The target is YagE, a putative 2-dehydro-3-deoxy-D-gluconate aldolase from a Clostridia bacterium. Its sequence, possibly a single domain of the protein, is: MKAKWLTPVVTAFDKDGNIDHQANKNVYDHLINGGIDGIVVMGSTGEFFTMTMEQKKELIKLAVEYVNKRTKVFIGTSCMSADETIELSNYAHEVGADAVMIISPYYFSISRESIELFYDMVADGTKANIYLYNFPDRTGYDLTPELTLSLVRKHKNIVGYKDTVTEMAIQELL

The site takes in the target's N-terminus, several strands, a helix and nearby loops. The binder is a 65-residue minibinder made of strands and loops, starting as: SEMTVIVDVAPGVLAEFTLPDDALIALVDIIGFVDPRTRDLELTAYDADGNETGTERVRVTLPPR

Predicted complex (target, then binder):
Amino acid sequence: MKAKWLTPVVTAFDKDGNIDHQANKNVYDHLINGGIDGIVVMGSTGEFFTMTMEQKKELIKLAVEYVNKRTKVFIGTSCMSADETIELSNYAHEVGADAVMIISPYYFSISRESIELFYDMVADGTKANIYLYNFPDRTGYDLTPELTLSLVRKHKNIVGYKDTVTEMAIQELL
Amino acid sequence: SEMTVIVDVAPGVLAEFTLPDDALIALVDIIGFVDPRTRDLELTAYDADGNETGTERVRVTLPPR
């Protein structure tokens, strides 16, 4: 197998807290000129808590239109509810994002059934290509192979996932 | 059609792998490295029925900064 290389990008804001369009464009150009295979926009929880829906849509439009298919654009569209996640994912899809990355809600008590229901609702509600985002340190739940397979079997628009790797193996070899 | 898996191989560095057509998921482990610029990965692929379809060891060299 050969790797494609992706990088998460930090959103630039001006001193007034507005999206700094030129600063974000400069970051995208730097990465594209470096030959990256894709960027992940809004991939951090800090952005989710500090941005309004209007700002999120503004950033998605800026990134997708300015990058203009020069590299793949993945958008973190996770929201507090399934309905908001669907809305933002559909917006990203309509603007032309290559895929969305979606983490399950993490501020509630979480069961396997709740997580599966959430992803079922979102996958049924959007035409966007979905990547499941496993982040057990943040969500308090690990997307097991069995749950991941169940979701991927059911939903043709789930086209990938981000897996957790064991850093302990790295430490043992140092 | 084709499933992909994304893994963190270093801070801010994501590796994406396209799975074989008969695989729906893969488990990915970082199993070591020979120097700080490389990662040794083990990918175990599974089909729609949950049957293991193969295991591959891949050495990747991190992209330039």
């Amino acid at each position: 197998m050969k790797a494609k290389w992706l990088t998460p990008v930090v959103t630039a804001f001006d001193k007034d807290g507005n999206i700094d369009h030129q600063a974000n464009k400069n970051v995208y150009d730097h990465l594209i000129n470096g030959g990256i295979d894709g960027i992940v926009v809004m991939g951090s929880t800090g952005e989710f808590f500090t941005m309004t829906m209007e700002q999120k849509k503004e950033l998605i439009k800026l990134a997708v239109e300015y990058v203009n298919k020069r590299t793949k654009v993945f958008i973190g569209t996770s929201c507090m509810s399934a309905d908001e996640t669907i809305e933002l994912s559909n917006y990203a899809h309509e603007v032309g994002a290559d895929a969305v990355m979606i983490i399950s809600p993490y501020y509630f008590s979480i069961s396997r059934e709740s997580i599966e229901l959430f992803y079922d609702m979102v996958a049924d509600g959007t035409k966007a290509n979905i990547y499941l985002y496993n982040f057990p340190d943040r969500t308090g739940y690990d997307l097991t192979p069995e749950l991941t397979l169940s979701l991927v079997r059911k939903h043709k628009n789930i086209v990938g996932y981000k897996d957790t790797v064991t850093e302990m193996a790295i430490q043992e070899l140092l | 059609s084709e499933m992909t898996v994304i893994v963190d191989v270093a801070p801010g560095v994501l590796a994406e792998f396209t799975l074989p057509d008969d695989a729906l998921i893969a488990l990915v482990d970082i199993i070591g490295f020979v120097d700080p610029r490389t990662r040794d990965l083990e990918l175990t692929a599974y089909d729609a029925d949950g049957n293991e379809t193969g295991t591959e060891r891949v050495r990747v060299t991190l992209p330039p900064r």

All structures here are computed rather than measured, and each change in binding reflects how a predictive model rates that variant's interface.

Round 1. Does T4R leave the binder's predicted affinity intact?

Result: No, predicted affinity actually increases, and this becomes the current lead. In the binder's first strand, threonine hydrogen-bonds to target Y131. Arginine lies against that ring instead, keeping the backbone bonds to target V159 and Y161, and binder E16 also settles against the ring. The added packing seems to outweigh the positive charge of target K72 nearby.

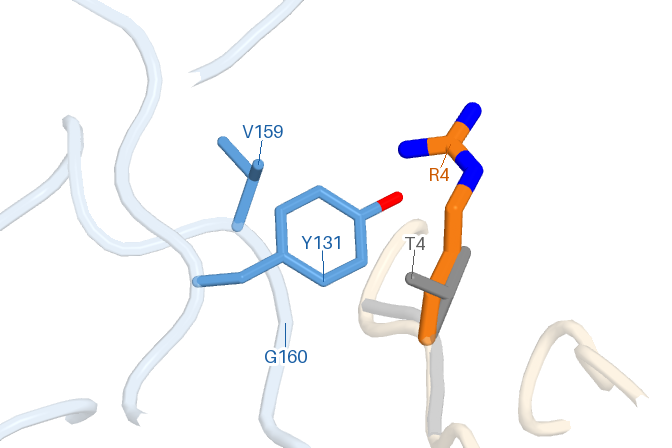
T4R beside target Y131, V159 and G160, with the old side chain gray, the new one orange and target residues blue. These views use one predicted model apiece and draw its polar contacts as dashes; the description keeps to bonds found in a majority of the models.

Round 2. Would you expect A26F to loosen the binder's hold?

Result: Yes, the modelled hold loosens, so alanine stays. This third-strand position keeps its backbone bond to target Y161, and the new ring reaches target M1. However, binder L24 loses target V152 and binder A48 loses its bond to target R153, suggesting that the bulk nudges the binder off the helix.

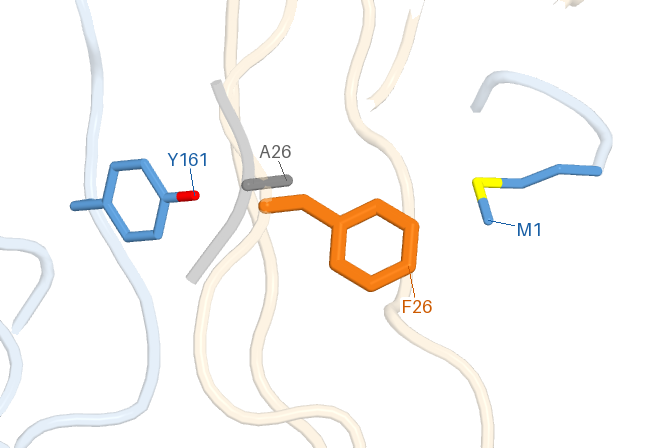
A26F with target M1 and Y161.

Round 3. Is the variant with M3K, D8N, A45F and R65Q an upgrade or a downgrade?

Result: A predicted upgrade, and all four edits join the current lead. Binder K3 still rests on target V152 and V159, trading contact with G160 and Y161 for a hydrogen bond to the I158 backbone. Binder N8 replaces a salt bridge to target K162 with a hydrogen bond and adds target T166 and E167. Binder F45 reaches target M1, which alanine does not, while position 65 stays off the interface. No single edit can take the credit.

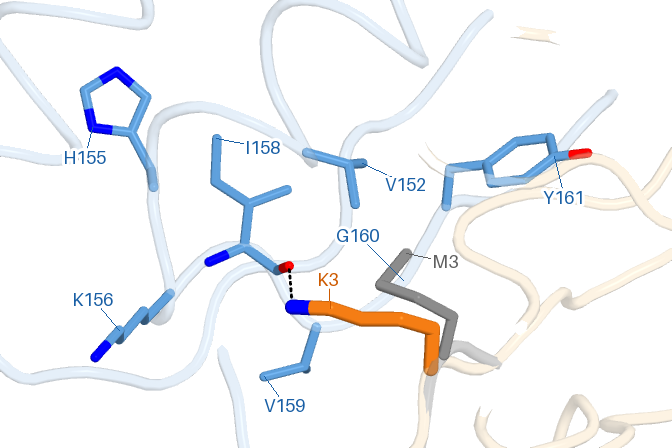
M3K among target V152, I158, V159 and their neighbors.

Round 4. Does the reversal R4T leave predicted affinity intact?

Result: No, predicted affinity drops, and arginine stays. Threonine recovers its hydrogen bond to target Y131, but neither it nor binder E16 packs against the ring, and its backbone bond to target Y161 goes. This supports the idea that covering the tyrosine is worth more than that hydrogen bond.

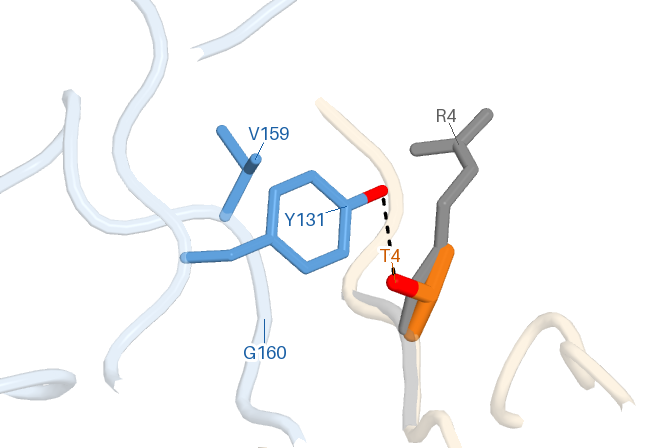
R4T beside target Y131, V159 and G160.

Round 5. Would you expect I25L to weaken the binder's grip?

Result: No, the computed grip is about the same, and the current lead keeps isoleucine. From the third strand, both side chains nestle against target P145, T148, L149 and Y161. This largely hydrophobic patch apparently accepts either branching pattern.

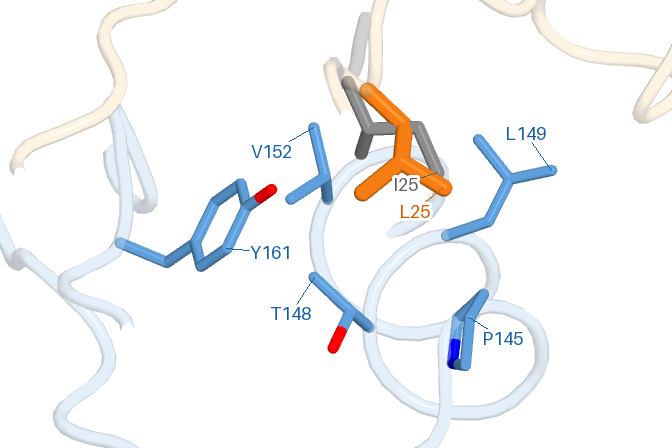
I25L against target P145, T148, L149 and Y161.

Round 6. For binding, do N8Y, L27K and V58M make an upgrade or a downgrade?

Result: A predicted downgrade, so none is kept. Binder Y8 leans on target K162 and E167 but lacks asparagine's hydrogen bonds. Binder K27 gives up leucine's contact with target P145 and only grazes target D163. Position 58 still meets target M1, though binder L43 no longer does. Lost hydrogen bonds or lost packing could each be responsible.

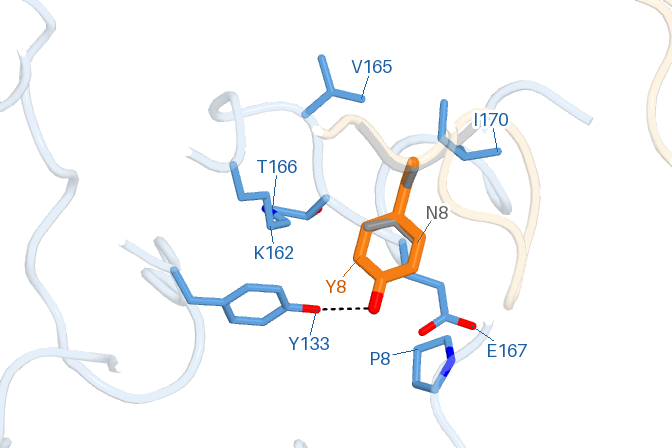
N8Y near target K162, T166 and E167.

Round 7. Does predicted affinity survive L24F, F45R and E56R?

Result: No, predicted affinity falls sharply, and the edits are dropped. Binder F24 keeps target L149 and R153 and adds V152. But binder R45 loses target M1, and binder R56 touches it without glutamate's hydrogen bond to its backbone. Two arginines plausibly suit this greasy N-terminal residue poorly, though their effect is not isolated.

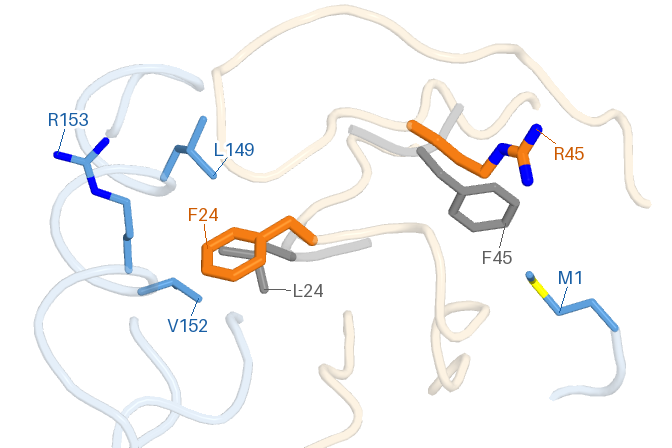
L24F and F45R with target M1, L149, V152 and R153.

Round 8. Should L43F loosen the hold on the target?

Result: No, the predicted hold is essentially unchanged, and the edit is not adopted. Either hydrophobic side chain reaches target M1 from the fourth strand. Binder G12 loses a backbone bond to target T7 and binder L62 leaves target W5, with no evident net cost.

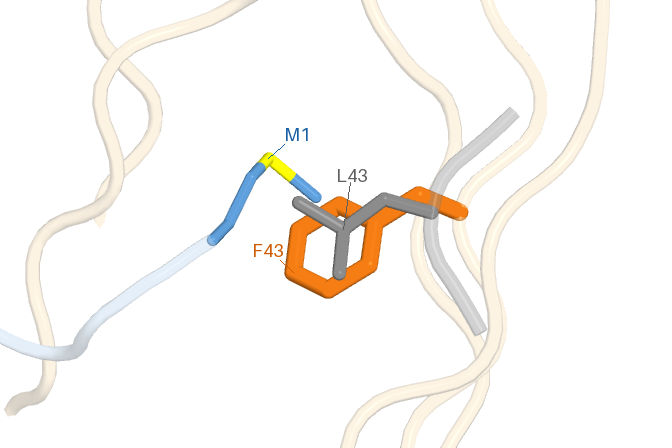
L43F beside target M1.

Round 9. Is L43F together with F33L and L62I an upgrade or a downgrade?

Result: An upgrade in the prediction, and this trio enters the current lead. Binder F43 and I62 maintain the contacts with target M1 and W5 respectively, while shrinking position 33 removes one with target L173. Binder V28 gains target D163, and the bond to target T7 goes. These contacts do not readily explain the gain, and L43F alone makes no clear difference.

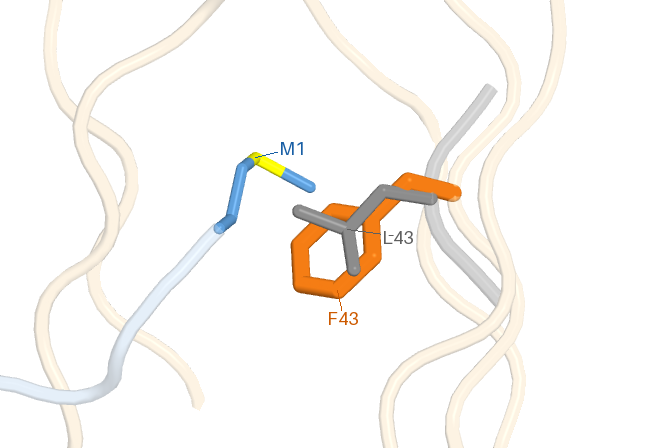
L43F, one of this round's edits, with target M1.

Round 10. Do R4H, V28K and P63I leave modelled affinity intact?

Result: No, modelled affinity drops, and the current lead stands. Binder H4 preserves the backbone pairing and the contact with target Y131. Binder K28, however, only brushes target D163, where valine packs, and binder positions 62 and 63 both lose target W5. Uncovering that tryptophan may be part of the cost.

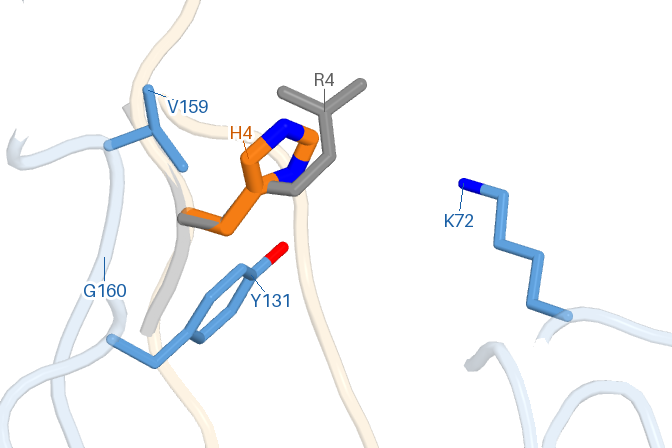
R4H with target K72, Y131 and V159.

Round 11. Would you expect F17E, I25V and A26L to loosen the hold?

Result: Yes, the predicted hold loosens greatly, and all three are discarded. The variant cannot be placed reliably on the target, so its contacts are unknown. In the current lead, F17 covers target M1, K2 and A3, I25 fills the patch around target L149, and A26 bonds to target Y161. Adding charge to the first, trimming the second or enlarging the third could each disturb the fit.

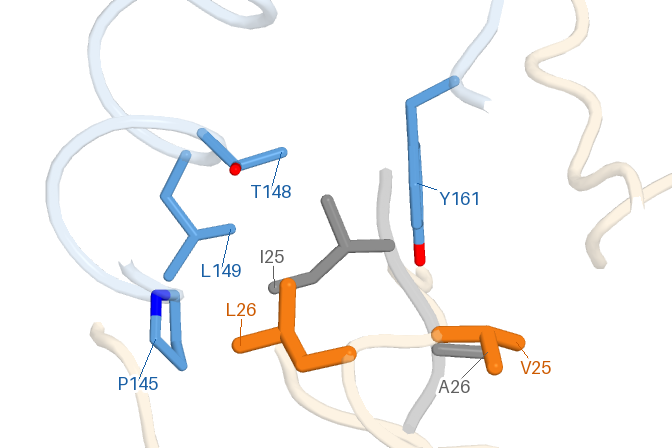
I25V and A26L with target P145, T148, L149 and Y161.

Round 12. For binding to the target, is L14E an upgrade or a downgrade?

Result: Neither; it is a predicted sideways move, and leucine stays. This second-strand position keeps its backbone bond to target L6. Glutamate exchanges packing against target L6 and P8 for a hydrogen bond to target Y133 and a salt bridge to target K162. The polar gains appear to balance the hydrophobic loss.

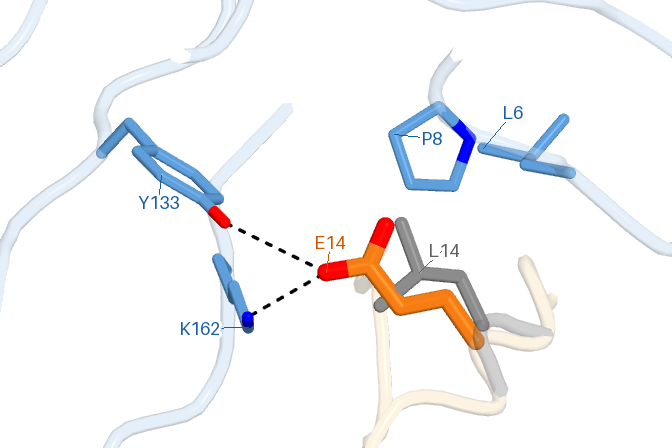
L14E among target L6, P8, Y133 and K162.

Round 13. Does I31T preserve the binder's computed affinity?

Result: No, computed affinity drops steeply, so isoleucine remains. Binder I31, in the third strand, has no consistent target contact, and the variant has no trustworthy bound position, so contacts cannot explain this. Isoleucine may support the binder's own fold in a way that the smaller, more polar threonine cannot.

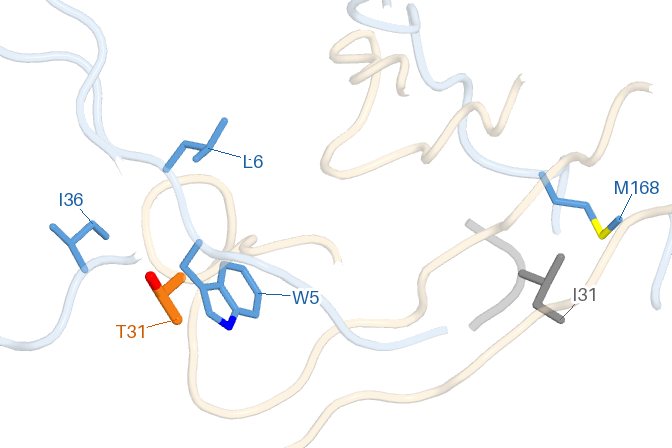
I31T laid onto the earlier design's pose, with target W5, L6, I36 and M168.

Round 14. Would A15Q, L24T and E56F slacken the binder's hold?

Result: Yes, the modelled hold is far weaker, and none carries forward. Binder Q15 keeps target W5 and adds A3, while binder T24 swaps target R153 for V152. Binder F56 touches target M1 but cannot hydrogen-bond to its backbone, and binder F17, V58 and V60 lose target K2, M1 and W5 respectively. As in round 7, a disturbed N-terminal contact is a plausible cause.

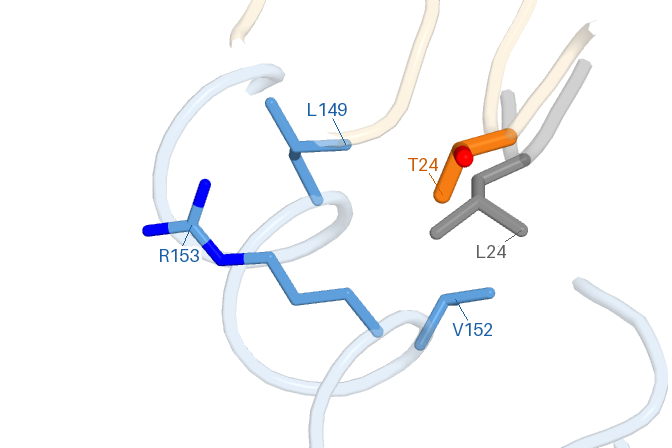
L24T against target L149, V152 and R153.

Round 15. Is I30N a step up or a step down for binding?

Result: Neither; predicted binding stays level, and the current lead is unchanged. This third-strand isoleucine only skims target T166, and asparagine makes no lasting contact, so there is probably little to lose.

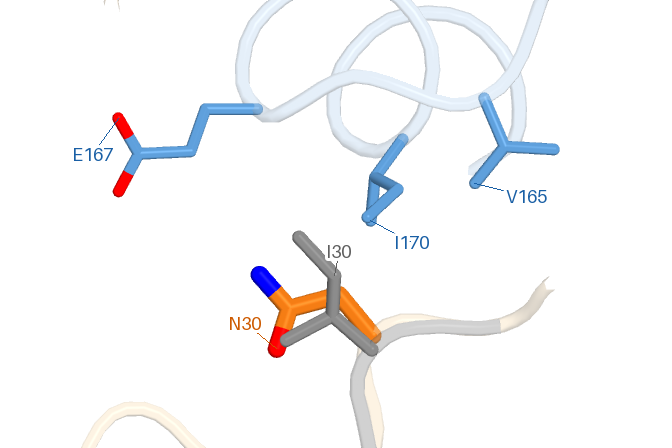
I30N near target V165, E167 and I170.

Round 16. Do K3I, I6L and E16A leave predicted affinity intact?

Result: No, predicted affinity falls a long way, and the set is rejected. Binder position 3 leaves target V152, I158 and V159 for target K4, K72 and Y131. Binder position 6 trades target L6 for F74. Binder A16 loses glutamate's packing and hydrogen bond with target Y131, and binder R4 leaves that ring too. Together, the edits seem to pull the start of the first strand out of place.

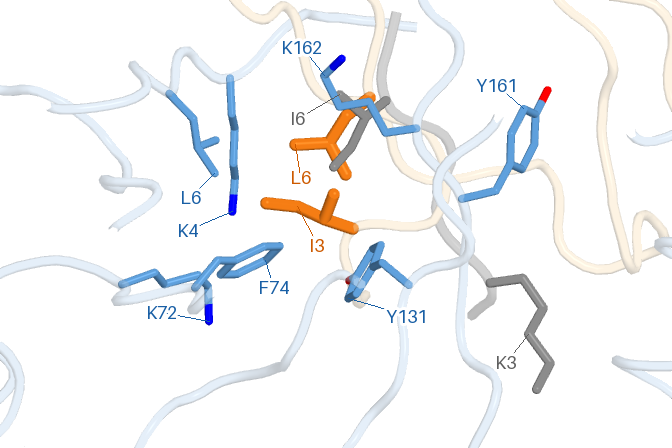
I6L and K3I with target K4, L6, K72, F74 and Y131.

Round 17. Would you expect K3P, L24R, V28I and P63E to loosen the grip?

Result: Yes, the computed grip is much looser, so the current lead stands. Binder P3 lacks lysine's hydrogen bond to target I158, and both it and binder R24 make only glancing contact around the target helix. Binder I28 retains target D163, but binder E63 loses target W5. Several weakened contacts probably add up.

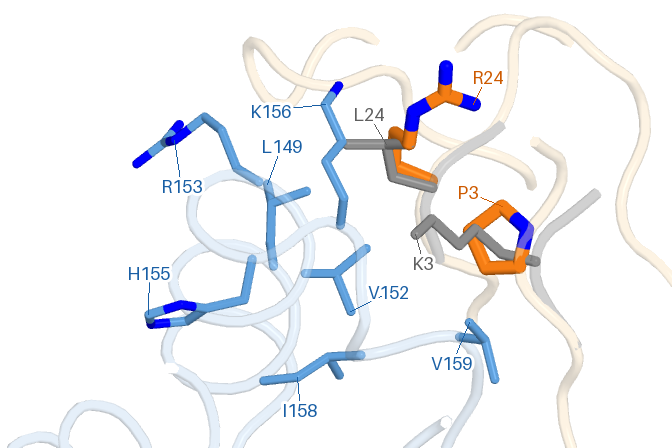
K3P and L24R with target L149, V152, R153, I158 and V159.

Round 18. Is the variant with R4E, L33F and F45Q an upgrade or a downgrade?

Result: Neither; the prediction moves sideways, and the edits are left out. Binder E4 still lies against target Y131 and forms a salt bridge with target K4, which binder E16 and T18 also engage. Binder F33 regains target L173, while binder Q45 hardly reaches target M1. Gains may offset losses, and position 4 apparently need not be positive.

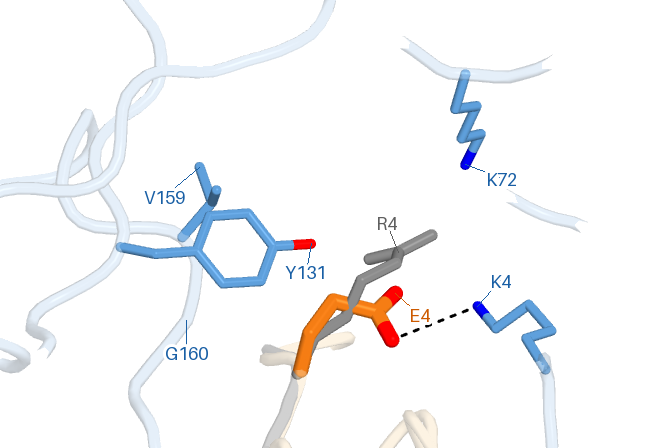
R4E with target K4, K72 and Y131.

Round 19. Does L24Q leave the expected affinity intact?

Result: Yes, expected affinity is about the same, and leucine is retained. Glutamine loses target R153 but still rests on target L149, so its carbon stem may supply enough packing here.

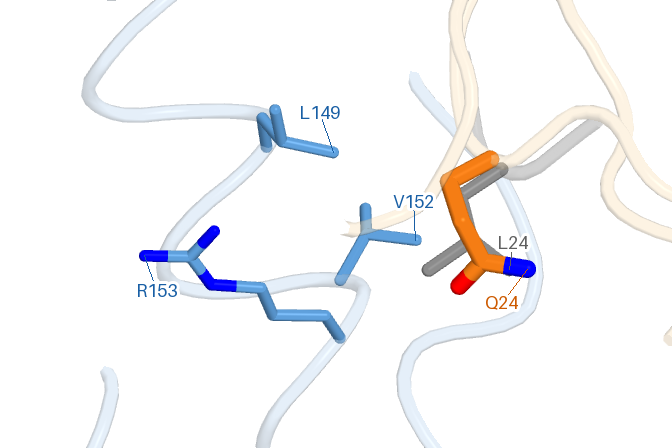
L24Q beside target L149, V152 and R153.

The best design overall carries M3K, T4R, D8N, F33L, L43F, A45F, L62I and R65Q. It is predicted to bind far better than the starting design, with a confidently modelled interface.

Final sequence: SEKRVIVNVAPGVLAEFTLPDDALIALVDIIGLVDPRTRDLEFTFYDADGNETGTERVRVTIPPQ

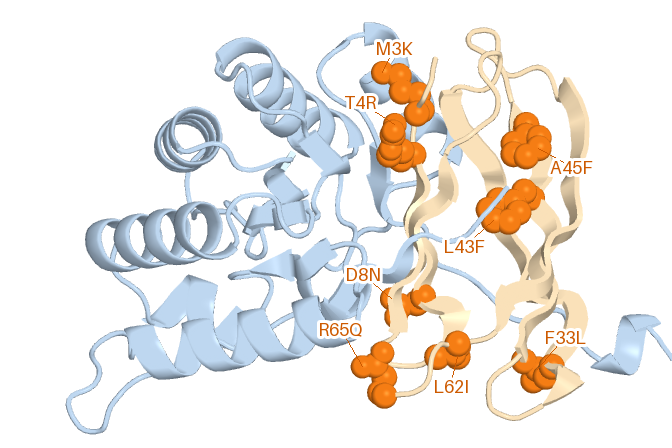
The final complex, with the target pale blue, the binder pale orange and side chains that differ from the start as orange spheres.

So what does this target want? The predictions favor a binder that pairs backbone to backbone with two target segments: binder positions 4 and 6 with target V159, Y161 and D163, and binder positions 14 and 16 with target L6 and K4. Between them, they favor long side chains over target Y131. Arginine at binder position 4 is the one individually demonstrated gain, with E16 alongside it.

Around that core, the favored design places hydrophobic side chains at binder 17, 43, 45 and 58 against target M1, at 60, 62 and 63 against target W5, and at 25 and 27 against the target helix. Binder K3, N8 and E56 add hydrogen bonds, though the evidence for them comes from combined edits. There is room for glutamate at binder 14, glutamine at 24, leucine at 25 and asparagine at 30.

The predictions argue against threonine at binder 4 or 31 and a bulky ring at 26. Less directly, they also disfavor combinations that strip contacts from target Y131, uncover target W5 or break the hydrogen bond to the target's N-terminal backbone.